# Minibinder replacements against an aryl carrier domain

The target is an aryl carrier domain-containing protein from Streptomycetaceae.

Target sequence: MPRTDRTETNGTTNGTDSTRGTKPAPATPAPPVTGEELRSVLAELIGVSPAEIEDDANLIRLGLGSLEMMRLVTKWRRAGLGVDFGELTSTPTFAAWNDRITQELTEKTG

Starting binder: SLAEDRRTVRALRGLEAWFPNEVRSGRNSTIPSLQEAARILESLARASSPLVARELRRFRRIVLRLIAEKKAANQ

The two are predicted to dock like this:
């Protein structure tokens, strides 16, 4: 089930991490996903099967809209991952995103 | 860092070539979807350095222009 840790790299509210509300954003915060769950999320957004998302394929070329990509990055930052937005947006592949999110999750426990 | 900001700006400029066509003819072509997109772009800009925020707000202006065009066409 989705879990959300809202910790951004800079200037996020301290002590108050509830972000659900009446905004058009997701009704409930969703946690970051990795591995095959991430592939399935991307496949649904693109409208293909997960098998069609090869690890190094350019997600934008496969049909992931630029705004959908920005929504994902925003969601992860709101969940508290200190991901490098520039790296994710400049290398839009499943492998790159999966590796980066996994690394961030590992570093948060360190 | 400045290096990360420059990388982000370069990535955004690469997306700019695609962006108007995707939002005009793609899944985000409805007015409610574009309004949400404008809010997302401003949220990202507020969480970004001035250099990156400037680029994100350029994208936001493109979205706002498309919203205005669609509202005029619906008149």
């Amino acid at each position: 089930m989705p879990r959300t840790d809202r910790t951004e790299t800079n200037g996020t509210t301290n002590g108050t991490d509830s972000t659900r509300g009446t905004k058009p954003a997701p009704a409930t915060p969703a946690p970051p996903v990795t591995g095959e769950e991430l592939r399935s999320v991307l496949a649904e957004l693109i409208g293909v099967s997960p098998a069609e998302i090869e690890d190094d394929a350019n997600l934008i070329r496969l049909g992931l809209g630029s705004l959908e990509m920005m929504r994902l990055v925003t969601k992860w930052r709101r969940a508290g991952l200190g991901v490098d937005f520039g790296e994710l947006t400049s290398t839009p592949t499943f492998a790159a995103w999966n590796d980066r999110i996994t690394q961030e999750l590992t570093e948060k426990t360190g | 860092s400045l290096a990360e900001d420059r990388r982000t700006v370069r990535a955004l400029r690469g997306l700019e070539a695609w962006f108007p066509n995707e939002v005009r003819s793609g899944r985000n072509s409805t007015i409610p979807s574009l309004q949400e997109a404008a809010r997302i772009l401003e949220s990202l800009a507020r969480a970004s350095s001035p250099l990156v925020a400037r680029e994100l707000r350029r994208f936001r202006r493109i979205v706002l222009r498309l919203i205005a065009e669609k509202k005029a066409a619906n008149q």

All structures and binding outcomes described here are predicted by computation, not measured experimentally.

## Trial 1: E to R at position 22, N to Y at position 28

This pair underperforms the starting design in silico by a wide margin. Originally, binder E22 hydrogen-bonds to target S66, including its backbone, while binder N28 touches target L67 and hydrogen-bonds to R71. The variant cannot be placed reliably on the target. Either the reversed charge or the bulky ring could be responsible.

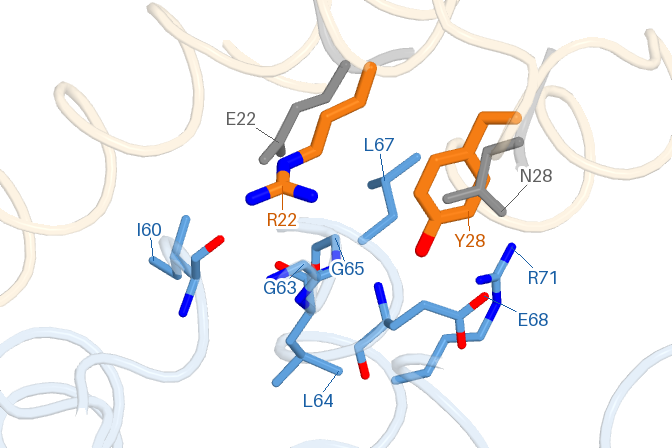
Replacements at 22 and 28 overlaid on the earlier pose near target G65, L67 and R71, with old side chains gray, new ones orange and target residues blue. These views use one predicted model apiece and draw its polar contacts as dashes; the text counts only contacts that most of the models share.

## Trial 2: L to F at position 44

The F44 variant performs about level with the start in silico and is not kept. Binder L44 rests against target M70, T74 and F85; the ring trades T74 for V73. Losses elsewhere, including binder N28's hydrogen bond to target R71, may offset any benefit.

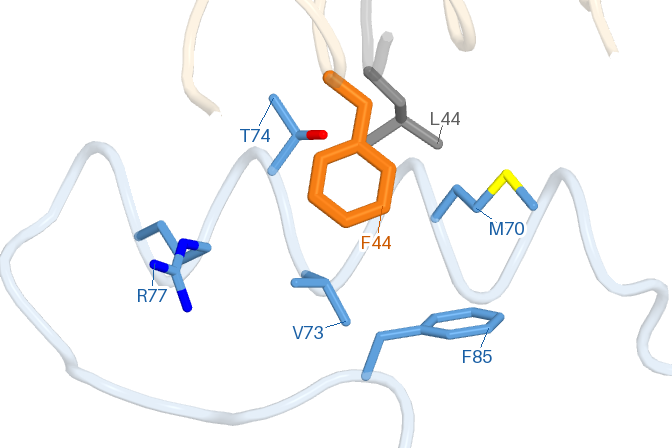
L to F at position 44, among target M70, V73, T74 and F85.

## Trial 3: R to F at position 27, I to W at position 40

Together, these replacements greatly underperform the start in silico. Binder R27 donates a hydrogen bond to the backbone of target L45, which phenylalanine cannot do. Binder I40 lies against target R71 and T74, where tryptophan may be too large. With no dependable model of the complex, both explanations are tentative.

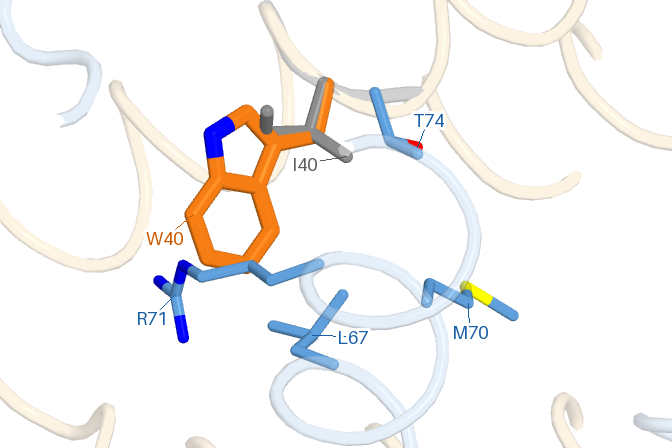
I to W at position 40, overlaid on the earlier pose beside target R71 and T74.

## Trial 4: A to T at position 11, L to W at position 41

In silico, the start far outperforms this variant. Binder A11 sits against target S90, and binder L41 against target M70. Both replacements add bulk and might crowd the interface, though the variant's placement is too uncertain to tell.

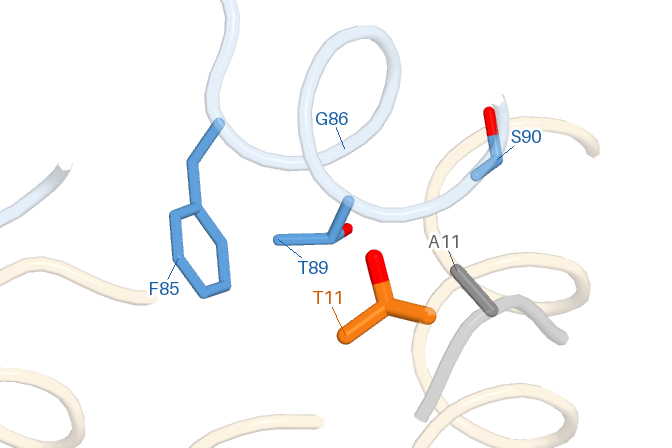
A to T at position 11, overlaid on the earlier pose near target G86 and S90.

## Trial 5: N to S at position 21, L to F at position 44

This combination outperforms the start in silico and becomes the current lead. Binder F44 keeps target F85 and exchanges M70 and T74 for V73 and R77, while binder L15 also reaches target F85. Since F44 alone is neutral, S21 appears to matter, by itself or with the ring. The contacts do not explain why: neither residue at position 21 steadily touches the target.

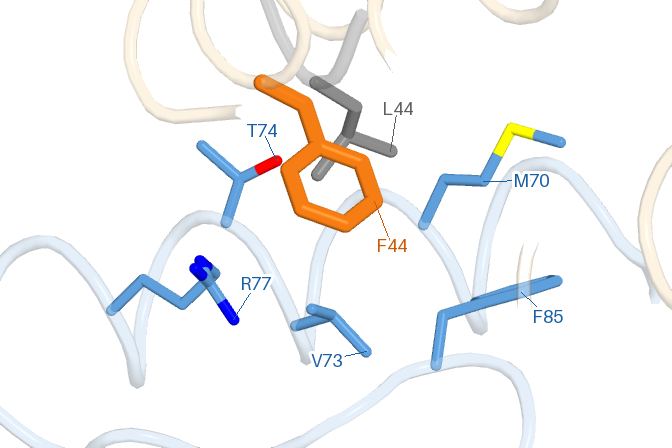
L to F at position 44, beside target V73, R77 and F85.

## Trial 6: E to D at position 22, S to D at position 43

The double aspartate variant severely underperforms the current lead in silico, and its position on the target is unresolved. Aspartate keeps binder E22's charge but may be too short to reach target S66. Binder S43 has no lasting target contact, although a new charge there could also contribute.

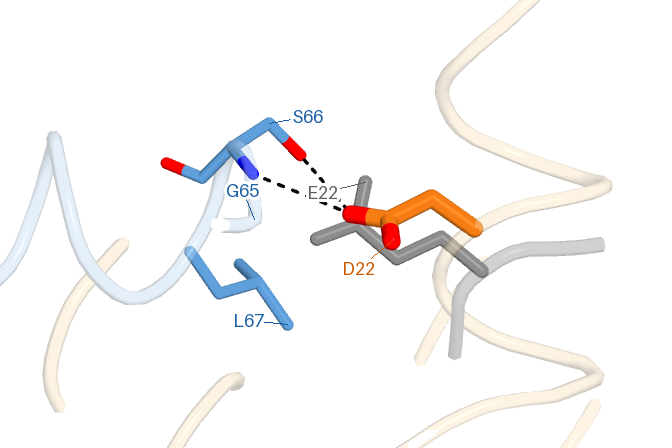
E to D at position 22, near target G65, S66 and L67.

## Trial 7: F to N at position 44

On its own, N44 underperforms the current lead heavily in silico. Binder F44 covers target V73, R77 and F85, whereas the variant yields no trustworthy complex. A small polar amide is probably a poor match for this largely nonpolar patch.

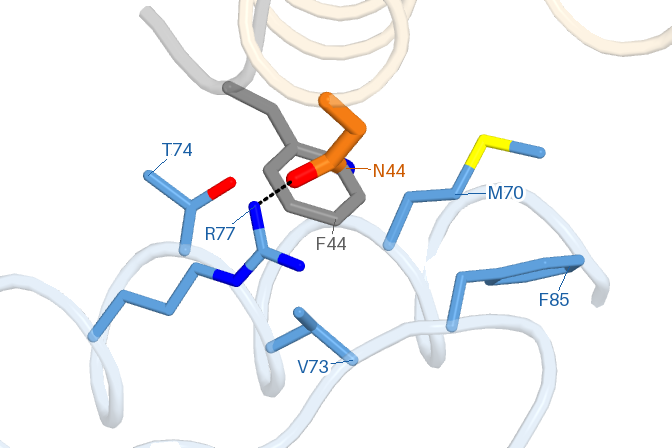
F to N at position 44, with target V73, R77 and F85.

## Trial 8: T to K at position 8

The K8 variant far outperforms the current lead in silico and takes its place. Binder T8 hydrogen-bonds to target D84 and the G86 backbone; K8 instead lies against target D84 and E87. The binder shifts, bringing its A11 and L12 onto target G86 while its L12 and L15 leave target F85. A long, positive side chain plausibly suits the acidic neighbors, though the shift may also contribute.

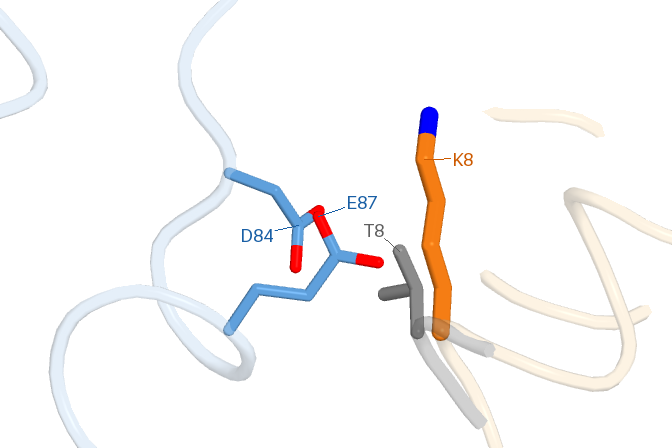
T to K at position 8 near target D84 and E87, with the old binder overlaid on the new pose.

## Trial 9: E to Y at position 36, I to L at position 40

With both replacements, the design underperforms the current lead sharply in silico. Binder E36 touches target L67 and forms a salt bridge with R71; Y36 keeps neither interaction. Binder I40 rests on target M70, while L40 only grazes M70 and T74. Lost charge pairing and looser packing are both plausible causes.

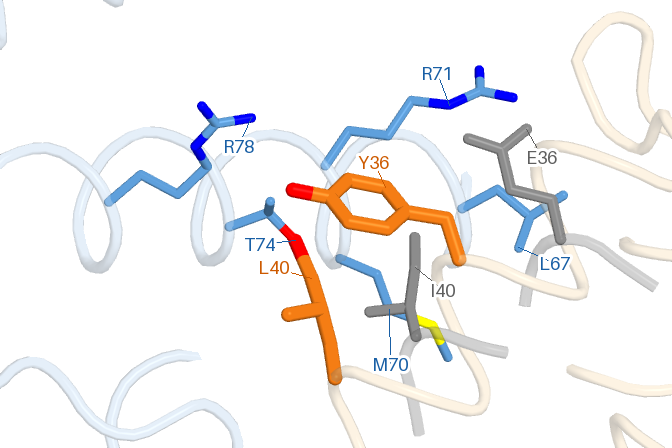
Replacements at 36 and 40, facing target L67, M70, R71 and T74.

## Trial 10: L to Y at position 15, F to A at position 19

The current lead greatly outperforms this pair in silico. Binder L15 touches target T89, and Y15 adds I60, S66, M69 and F85. Meanwhile, trimming binder F19 removes its packing against target S66 and M70. The tyrosine may fail to compensate for that gap, or may itself crowd the site.

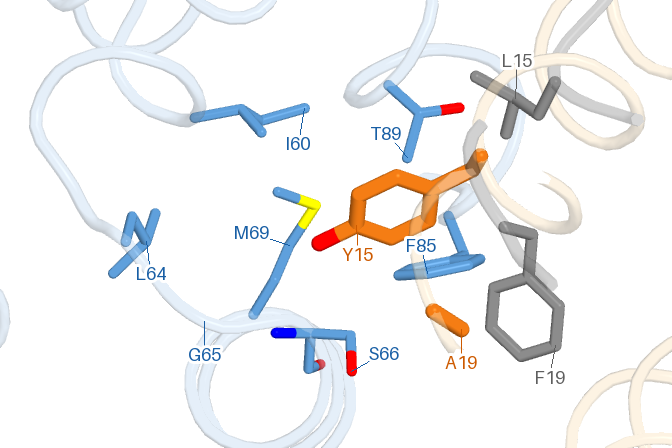
Replacements at 15 and 19, near target I60, S66, M69 and T89.

## Trial 11: E to Q at position 22

The Q22 variant underperforms the current lead in silico. Like binder E22, it contacts target G65 and hydrogen-bonds to S66 and its backbone, so the contacts do not explain the drop. Charge may: target S66 begins a helix, where exposed backbone NH groups generally favor a carboxylate over a neutral amide.

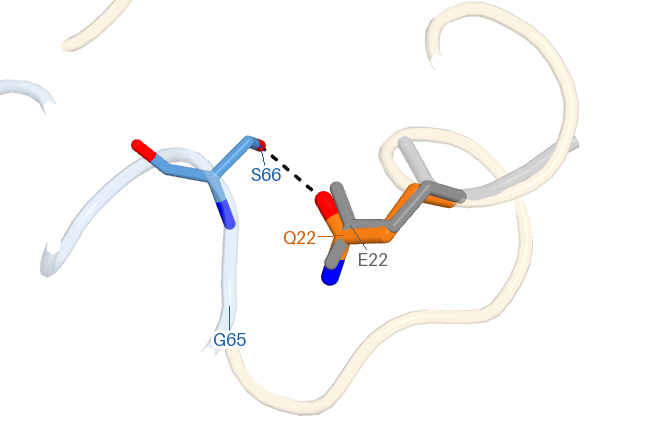
E to Q at position 22, beside target G65 and S66.

## Trial 12: L to Q at position 15, F to S at position 44

These polar replacements underperform the current lead by a large margin in silico. Binder Q15 retains target T89, adds F85 and hydrogen-bonds to S66. However, binder F44 spans target M70, V73, R77 and F85, and S44 merely brushes R77. That loss echoes trial 7, although Q15 may share the blame.

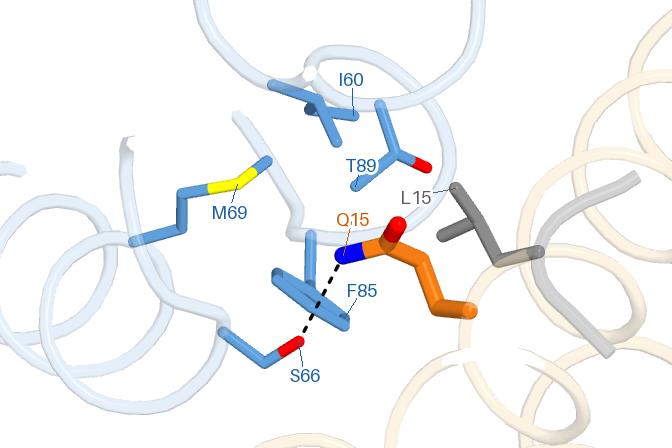
L to Q at position 15 near target S66, F85 and T89, with the old binder overlaid on the new pose.

## Trial 13: R to K at position 7, F to L at position 44

In silico, this variant greatly underperforms the current lead. Binder R7's salt bridge to target E87 disappears with the shorter lysine, and binder L44 only skims target V73, R77 and F85. Leucine and phenylalanine are comparable in trial 2, so the cost may come from K7, or from a greater need for the ring after the binder's shift.

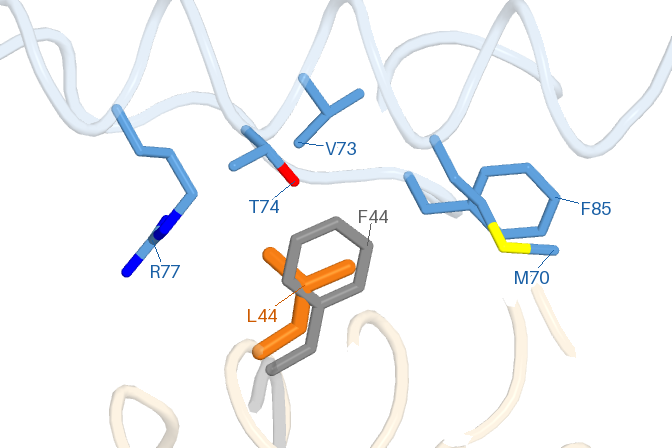
F to L at position 44, among target M70, V73, R77 and F85.

## Trial 14: L to H at position 15, E to Y at position 22

The H15 and Y22 variant underperforms the current lead steeply in silico. Binder H15 adds contact with target I60 and a hydrogen bond to the T89 backbone, but binder Y22 loses the glutamate's hold on target G65 and S66. That loss is a likely cause, though it is not isolated here.

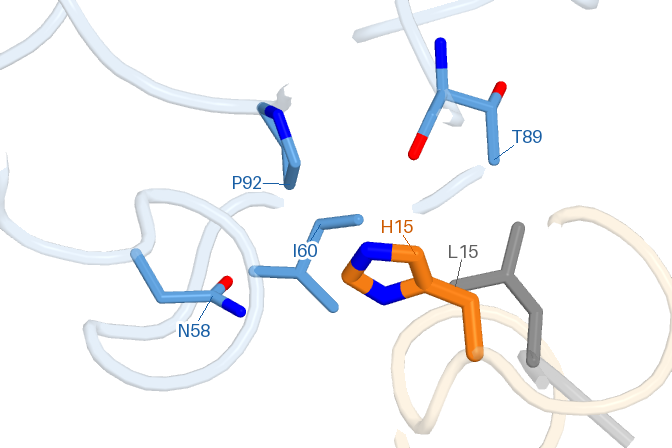
L to H at position 15 near target I60 and T89, with the old binder overlaid on the new pose.

## Trial 15: E to S at position 22, E to G at position 36

Without these glutamates, the design heavily underperforms the current lead in silico. Binder S22 still hydrogen-bonds to target S66 but, like Q22, lacks the charge. Binder G36 gives up target L67 and the R71 salt bridge, and glycine may also destabilize its helix.

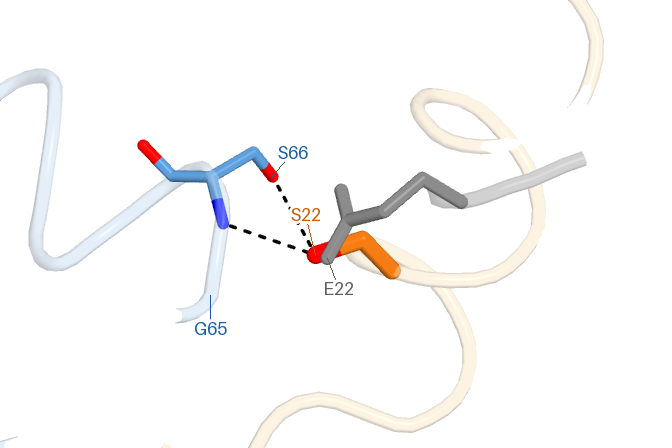
E to S at position 22, beside target G65 and S66.

## Trial 16: W to L at position 18, N to I at position 28

This pair outperforms the current lead in silico, and both replacements carry forward. Binder W18 contacts target I60, S66, M69 and T89, whereas L18 hardly reaches I60. Binder I28 loses a hydrogen bond to target E68 but stays against L67, a natural nonpolar partner. Elsewhere, binder K8 gains a salt bridge with target D84. Less bulk at 18 might let the helix settle, but neither replacement can be credited alone.

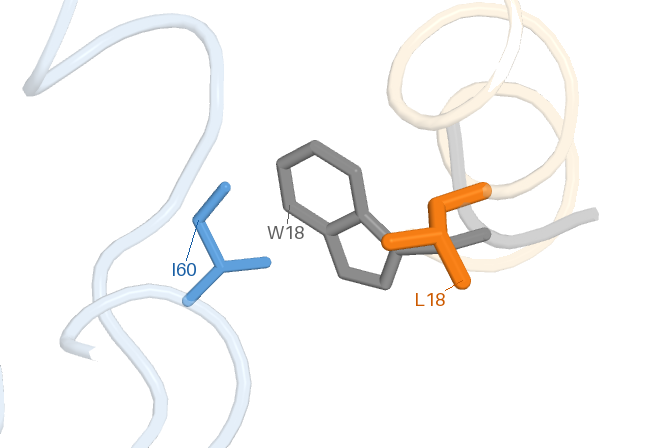
W to L at position 18 near target I60, with the old binder overlaid on the new pose.

## Trial 17: L to S at position 15, F to Y at position 59

The current lead far outperforms this variant in silico. Binder L15 now contacts target M69, F85 and T89, and S15 keeps only T89. Binder F59 rests on target M70, while Y59 just grazes F85. Both replacements appear to thin the nonpolar center of the interface.

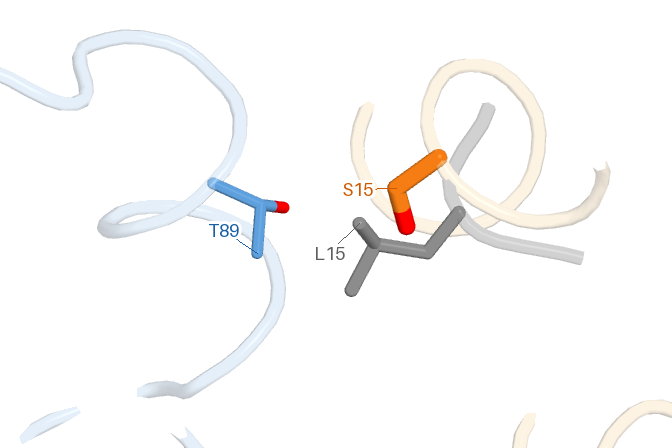
L to S at position 15 near target T89, with the old binder overlaid on the new pose.

## The resulting design and what the target favors

The best design overall comes from trial 16. It carries K8, L18, S21, I28 and F44, and far outperforms the start in silico, with a confidently modelled interface.

Final binder: SLAEDRRKVRALRGLEALFPSEVRSGRISTIPSLQEAARILESFARASSPLVARELRRFRRIVLRLIAEKKAANQ

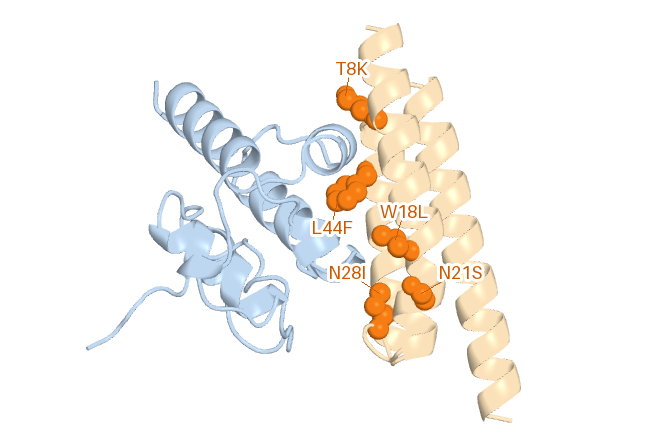
The final complex, with the target pale blue, the binder pale orange and side chains that differ from the start as orange spheres.

The predictions favor a nonpolar center. Binder F44 spans target M70, V73, R77 and F85, and binder L15 covers target M69, F85 and T89. Binder A37, I40, L41 and F59 surround target M70, while binder L12 and L56 meet target F85.

Around that center, they favor long, charged side chains: binder K8 beside target D84 and E87, binder E22 at target S66, and binder E36 opposite target R71. Single replacements support the choices at 8, 22 and 44. The evidence for L15, L18, I28 and E36 comes from paired replacements and is less certain.

The predictions disfavor neutralizing binder E22 or placing a small polar residue at 44, and preserved hydrogen bonds do not guarantee preserved predicted affinity. Paired trials also caution against shortening binder R7, F19 or E22, and against tryptophan at 40 or 41.